The target is an Hpt domain-containing protein from Fluviispira.

Target sequence: MGKKNSLVLDKDFEEIIPEFLIKRKSDIAMIRKALEEQNFSLIESLGHKLKGTCGSYGFKELSVLGKKIEDAAKIKKEPNILKSIEKIENYIANVDIKFE

Starting minibinder sequence: MEELEKEIERKADKIIKNDKDKDSPVDEPIKSSIKSLKEWLIDWKQKDPESKEIFLKIFRESMEEQFRFFEKIVEKKKQ

In silico complex, binder last:
Amino acid sequence: MGKKNSLVLDKDFEEIIPEFLIKRKSDIAMIRKALEEQNFSLIESLGHKLKGTCGSYGFKELSVLGKKIEDAAKIKKEPNILKSIEKIENYIANVDIKFE
Amino acid sequence: MEELEKEIERKADKIIKNDKDKDSPVDEPIKSSIKSLKEWLIDWKQKDPESKEIFLKIFRESMEEQFRFFEKIVEKKKQ
């Protein structure tokens, strides 16, 4: 099974998707910095932001990963946060988005 | 918290009012965003006071970002 992440989105969203993904990368960078500082409250809020924003725009896999970061932050499980961060980074790097 | 809920409704209403297409591609995403943001406010009531400033900052940034993207989509559709 390949690692291809194919996603079909409404073509009316095409113009904003590059900026949307850039902002999600920025959120991940903030989460990594917060983890270095052990600021789990910030990680929890950023995880929730990822869950909600990604879900609203049809990025269901990213939404699930945002929830995993949020839940892991509530119980301060750093390895689980890191694992989800890496999965998000890989997803964004490999997603193939088609606009219908 | 009621002020934030009212702000969510006003931002959504502004976008819907500017988009006359009843089957607009943003209708379902806007409803999803309203639901998600309101659920987040409910979750926050169970948080400790130290998280309040962090929550409000991230919440407001997320709300403003989501509605700004919806505005862009609606404006492009008009052009």
């Amino acid at each position: 099974m390949g690692k291809k992440n194919s996603l079909v989105l409404d073509k009316d969203f095409e113009e904003i998707i590059p900026e949307f993904l850039i902002k999600r990368k920025s959120d991940i960078a903030m989460i990594r910095k917060a983890l270095e500082e052990q600021n789990f409250s910030l990680i929890e809020s950023l995880g929730h932001k990822l869950k909600g924003t990604c879900g609203s725009y049809g990025f269901k896999e990213l939404s699930v990963l945002g929830k995993k970061i949020e839940d892991a932050a509530k119980i301060k499980k750093e390895p689980n946060i890191l694992k989800s961060i890496e999965k998000i980074e890989n997803y964004i790097a490999n997603v193939d988005i088609k606009f219908e | 918290m009621e002020e934030l809920e009212k702000e969510i409704e006003r931002k959504a209403d502004k976008i819907i009012k500017n988009d006359k297409d009843k089957d607009s591609p943003v209708d379902e995403p806007i409803k999803s965003s309203i639901k998600s943001l309101k659920e987040w406010l409910i979750d926050w009531k169970q948080k400790d006071p130290e998280s309040k400033e962090i929550f409000l900052k991230i919440f407001r940034e997320s709300m403003e970002e989501q509605f700004r993207f919806f505005e862009k989509i609606v404006e492009k559709k008009k052009q």

Every structure and binding effect described here is a computed prediction, not a measurement.

## Design 1: E65L and I73L

Q: In helix 3 of the starting binder, our first template, E65 touches target K23 and forms salt bridges with R24 and K49. Binder I73 rests against target D12, F13 and I16. Are E65L and I73L likely to reinforce the interaction?

A: No, they likely undermine it badly, and the template stays. The binder cannot be placed confidently on the target. Leucine's inability to form salt bridges is a plausible cause, but I73L could also contribute.

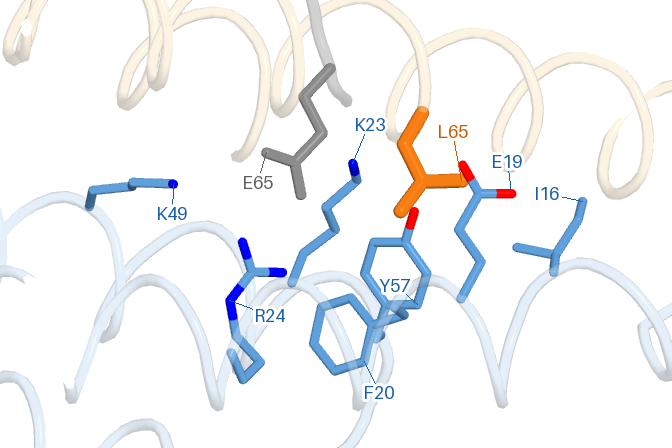
E65L, with the old side chain gray, the new one orange, and target residues including K23, R24 and K49 blue. Dashes in these pictures mark polar contacts in a single prediction; only those that persist from model to model count as bonds in the text.

## Design 2: S33W

Q: Binder S33, in helix 2, hydrogen bonds to target S56. Is the S33W variant better, worse or a tie?

A: Better, by prediction, and it becomes the template. Tryptophan lies against target T53, so its broad ring may bury enough surface to repay the lost bond. Binder S36 also gains hydrogen bonds to target H48.

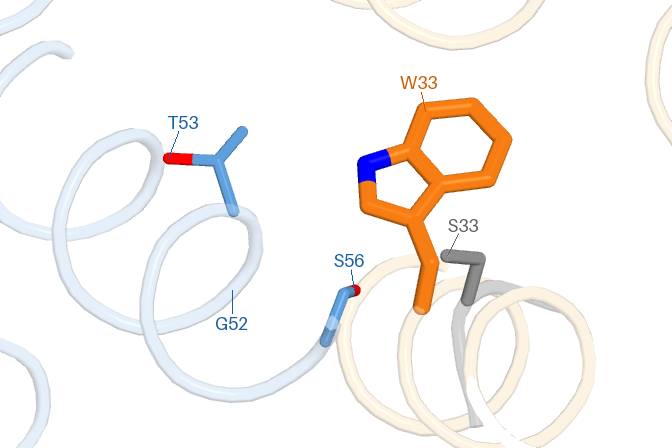
S33W beside target G52, T53 and S56.

## Design 3: S36I and S51P

Q: Binder S36 (helix 2) hydrogen bonds to target H48, and binder S51 (helix 3) to target S41. Are S36I and S51P predicted to make a better binder?

A: No, a far worse one. Isoleucine touches target H48 and G52 but keeps only the backbone hydrogen bond. Proline finds no steady partner, and binder I54 leaves target S41 and L42. Losing either serine hydroxyl could be responsible.

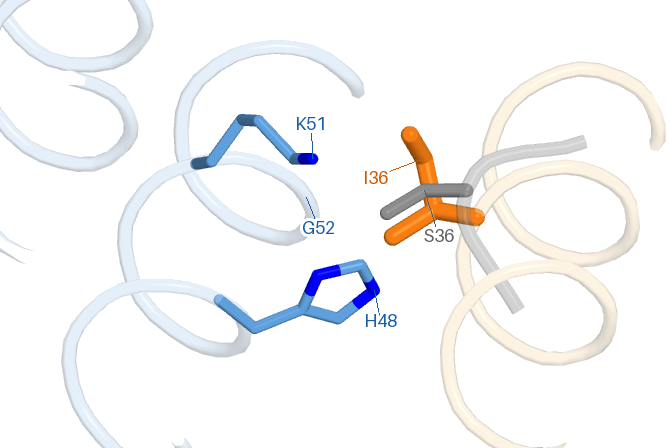
S36I with target H48, K51 and G52.

## Design 4: P29A, S51T and F69Y

Q: Binder P29 (helix 2) contacts target F13 and S56. In helix 3, binder S51 bonds to target S41, and binder F69 meets target I16, E19 and F20. Would a variant with P29A, S51T and F69Y bind less well than the template?

A: No, it is predicted to bind better, and all three mutations carry forward. Alanine still touches both partners, threonine keeps the hydrogen bond while nestling against target S41, and tyrosine adds target Y57. Closer packing may explain the gain, though no single mutation can be credited.

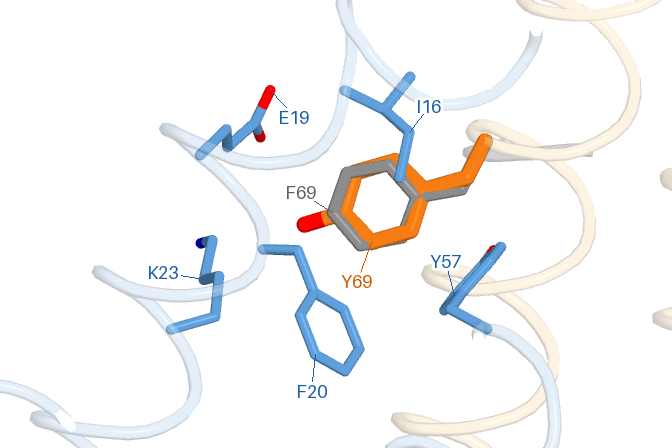
F69Y among target I16, E19, F20 and Y57.

## Design 5: I58L

Q: Binder I58, in helix 3, sits against target L42, S45, L46 and K49. Is I58L likely to strengthen the interaction?

A: No, it likely weakens it. Leucine only grazes target M30, L42 and L46, and binder T51 and I54 lose contacts too. The two side chains are the same size, so the fit probably depends on where they branch.

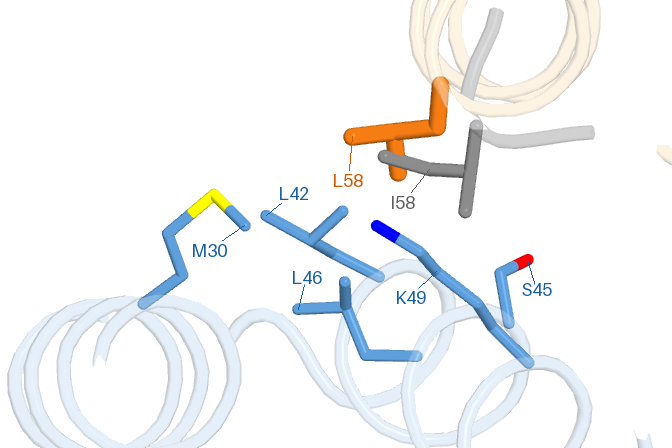
I58L near target L42, S45, L46 and K49.

## Design 6: W40G and R68S

Q: Binder W40 (helix 2) leans on target H48, while binder R68 (helix 3) has no steady partner. How does W40G with R68S rate: better, worse or a tie?

A: Better in the prediction, making this the new template. Glycine hardly reaches target H48, but binder A29 and Q66 gain contact with target Y57, and Q66 hydrogen bonds to target S56. Removing the ring may let the binder settle differently. Alternatively, removing arginine may ease repulsion from target K23, its neighbor in the starting design.

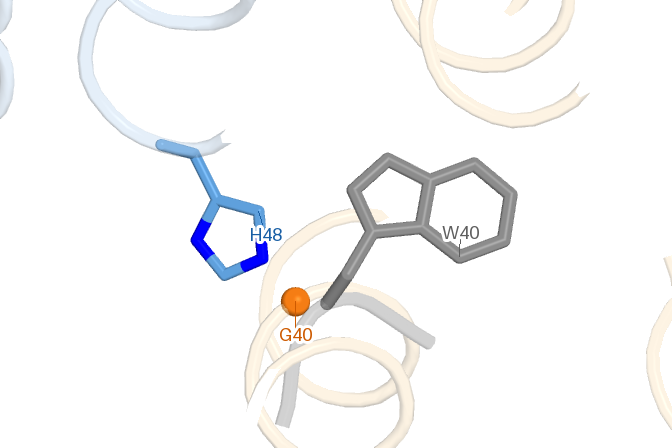
W40G next to target H48.

## Design 7: P25A

Q: Binder P25, in helix 2, touches target D10 and F13. Is the P25A variant predicted to be the better binder?

A: No, it is predicted to be comparable, so proline stays. Alanine reaches the same residues, suggesting that the proline ring is dispensable.

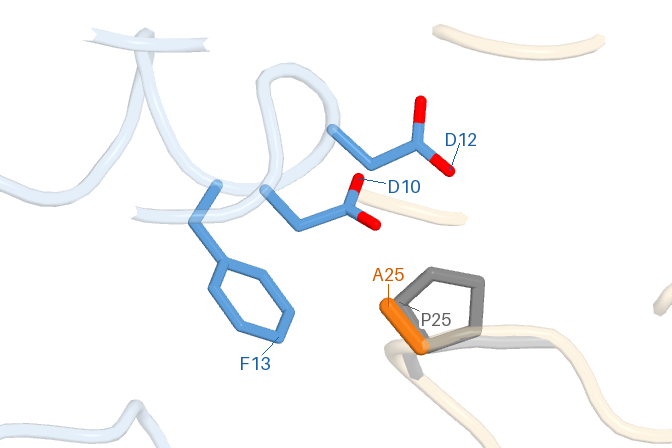
P25A with target D10, D12 and F13.

## Design 8: W44H

Q: Binder W44, in helix 2, makes no lasting contact with the target. Would the W44H variant bind less well than the template?

A: No, it is expected to bind about as well, and the template is unchanged. Histidine just brushes target E44 and S45, probably too lightly to matter.

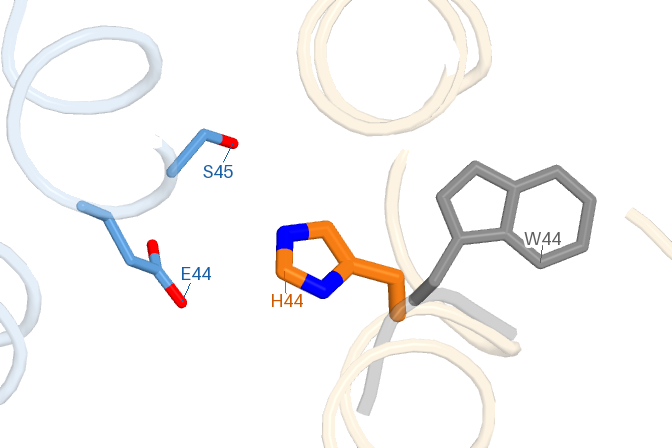
W44H near target E44 and S45.

## Design 9: S62L

Q: Binder S62, in helix 3, lies against target K49. Is S62L likely to reinforce binding?

A: No, it likely undermines it. Leucine still touches target K49, but that lysine loses its salt bridge to binder E65, and binder W33 and I58 each lose a partner. The larger side chain may crowd a tight spot.

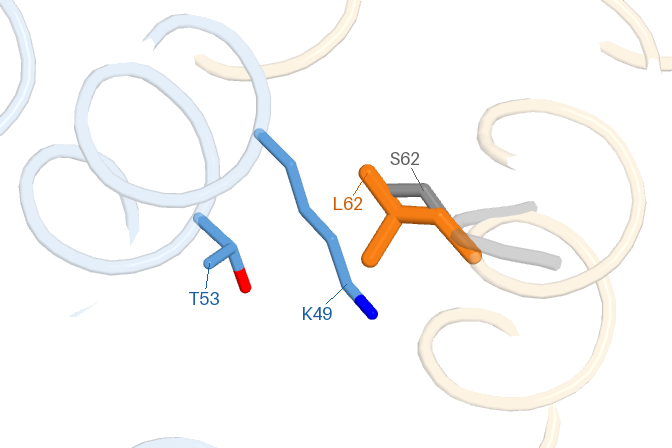
S62L beside target K49 and T53.

## Design 10: G40E

Q: Binder G40, in helix 2, only skims target H48. Should G40E be tagged better, worse or a tie?

A: Worse, by a large predicted margin. Glutamate presses against target H48, which loses its backbone hydrogen bond with binder S36. Earlier templates held tryptophan here, so size alone seems an incomplete explanation. Negative charge may be unwelcome, with nearby binder D43 already close to target E44 and E70.

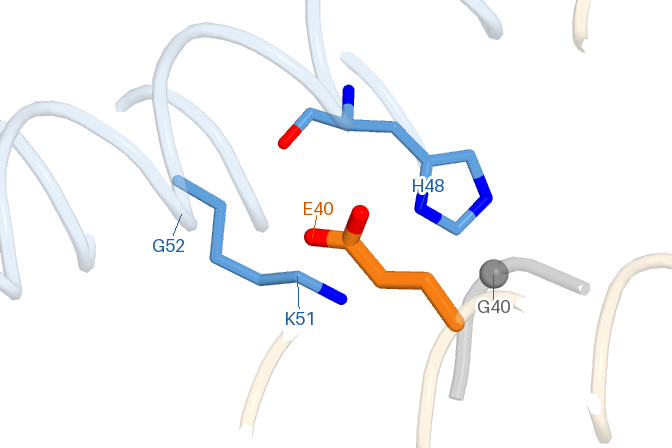
G40E with target H48, K51 and G52.

## Design 11: S32M

Q: Binder S32, in helix 2, makes glancing contact with target G55 and S56. Is S32M predicted to give a better binder?

A: No, a comparable one, and serine stays. Methionine has the same faint contacts, so its extra length apparently finds nothing to grip.

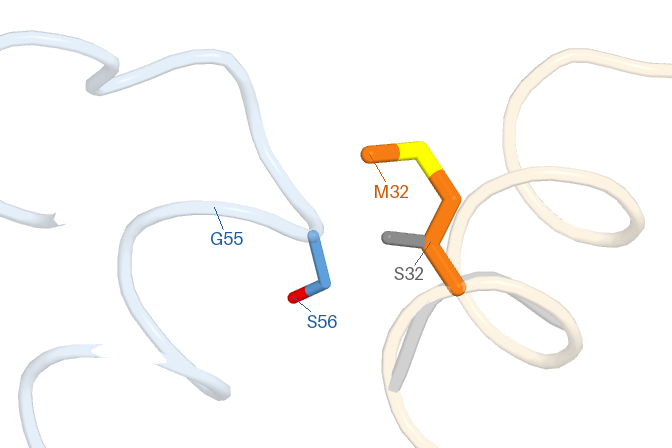
S32M near target G55 and S56.

## Design 12: P25V and L37R

Q: In helix 2, binder P25 contacts target D10 and F13, and binder L37 grazes target H48. Would a variant with P25V and L37R bind less well than the template?

A: Yes, far less well, as modelled. Valine adds target D12 and arginine hydrogen bonds to target H48. However, binder F59 loses that histidine, and binder A29 and Q66 lose contacts too. Arginine may displace more than it adds, though the mutations are not tested separately.

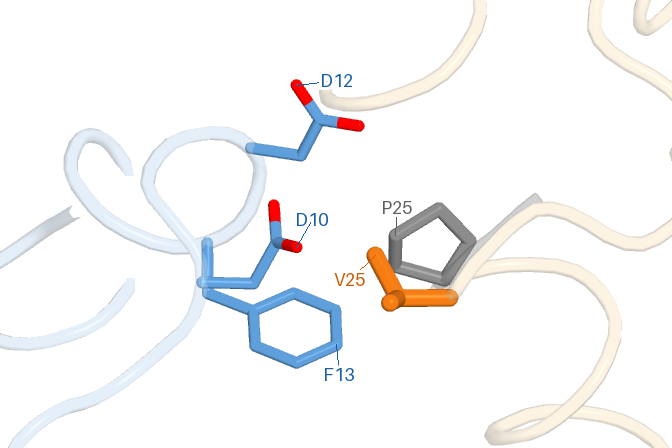
P25V beside target D10, D12 and F13.

## Design 13: A29K

Q: Binder A29, in helix 2, tucks against target F13, S56 and Y57. Is the interaction likely to be reinforced by A29K?

A: No, it is likely much weakened. Lysine keeps both aromatic partners and bonds to the backbone of target S56, but binder P25, W33 and S36 all lose contacts. A long, charged side chain in this snug site may push helix 2 out of position.

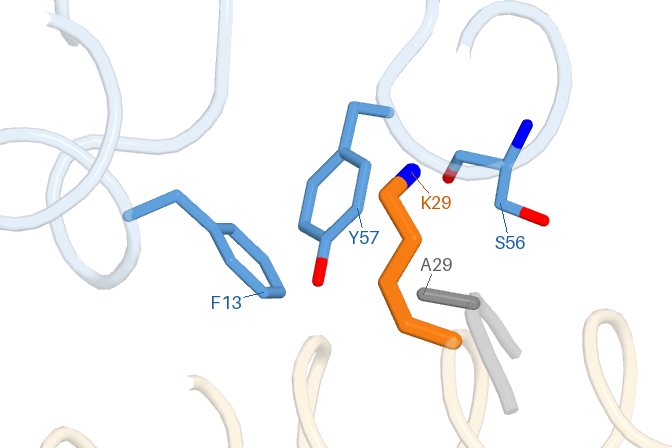
A29K among target F13, S56 and Y57.

## Design 14: D48N and I54E

Q: Binder D48 sits in a loop without a steady partner, while binder I54 (helix 3) touches target S41 and L42. Is D48N with I54E better, worse or a tie?

A: Worse, by prediction. Glutamate keeps target L42 and hydrogen bonds to target N39 and S41, but binder T51 loses its own bond to that serine. Competition for the serine, or a charge beside leucine, may be the cost, although D48N cannot be excluded.

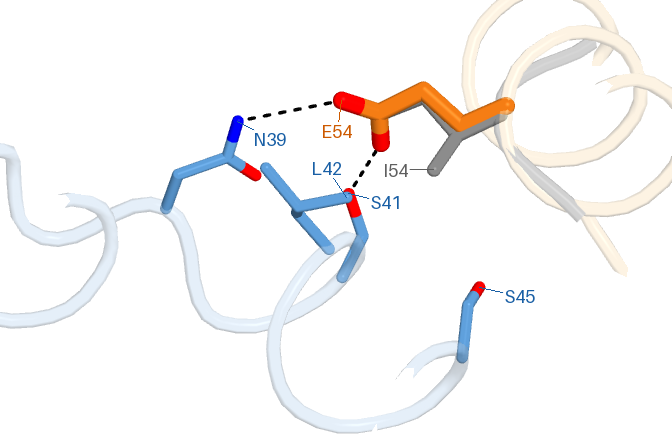
I54E with target N39, S41 and L42.

## Design 15: A29Q, Y69V and K76N

Q: Binder A29 (helix 2) meets target F13, S56 and Y57. In helix 3, binder Y69 covers target I16, E19, F20 and Y57, and binder K76 touches target E15. Are A29Q, Y69V and K76N predicted to improve binding?

A: No, it is predicted to be far worse. On the target, glutamine retains only F13, valine loses E19 and F20, and asparagine hydrogen bonds to E15. Overfilling one site while underfilling another plausibly explains the drop, but the effects cannot be separated.

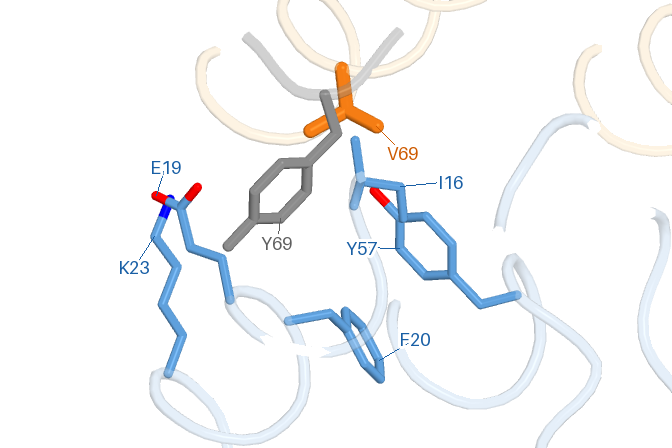
Y69V with target I16, E19, F20 and Y57.

## Design 16: Y69F

Q: Binder Y69, in helix 3, rests on target I16, E19, F20 and Y57. Would the Y69F variant bind less well than the template?

A: No, it is expected to bind about as well, and tyrosine stays. Phenylalanine trades target Y57 for K23 and keeps the rest, suggesting that the ring matters more than its hydroxyl.

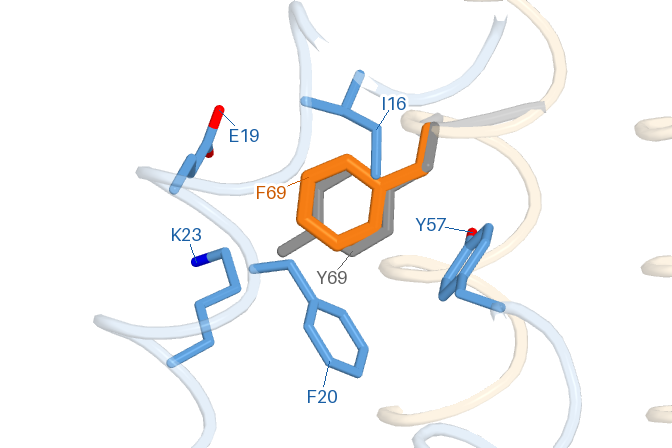
Y69F among target I16, E19, F20, K23 and Y57.

## What this target wants

The best overall is design 6, carrying P29A, S33W, W40G, S51T, R68S and F69Y. It is predicted to bind far better than the start, with a confidently modelled interface.

Final sequence: MEELEKEIERKADKIIKNDKDKDSPVDEAIKSWIKSLKEGLIDWKQKDPETKEIFLKIFRESMEEQFSYFEKIVEKKKQ

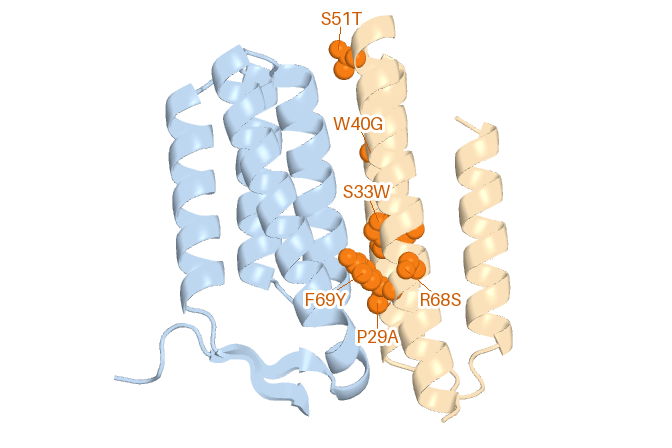
The final complex, with the target pale blue, the binder pale orange, and side chains that differ from the start as orange spheres.

On binder helix 2, the predictions favor a compact residue at 29 against target F13 and Y57, and tryptophan at 33 against target T53. Near target H48 they favor binder S36, L37 and G40, though much of that evidence comes from combined mutations. Binder positions 25, 32 and 44 each tolerate the single substitution tried.

On helix 3, they favor isoleucine at 58 against target L42 and L46, a small residue at 62 beside target K49, and an aromatic ring at 69 over target I16 and F20. Less directly, they support a hydroxyl at 51 for target S41, a hydrophobic side chain at 54, and glutamate at 65 to pair with target R24 and K49.

The predictions argue against long side chains at binder position 29, glutamate at 40 and leucine at 58 or 62, and against new hydrogen bonds that come at the expense of existing packing.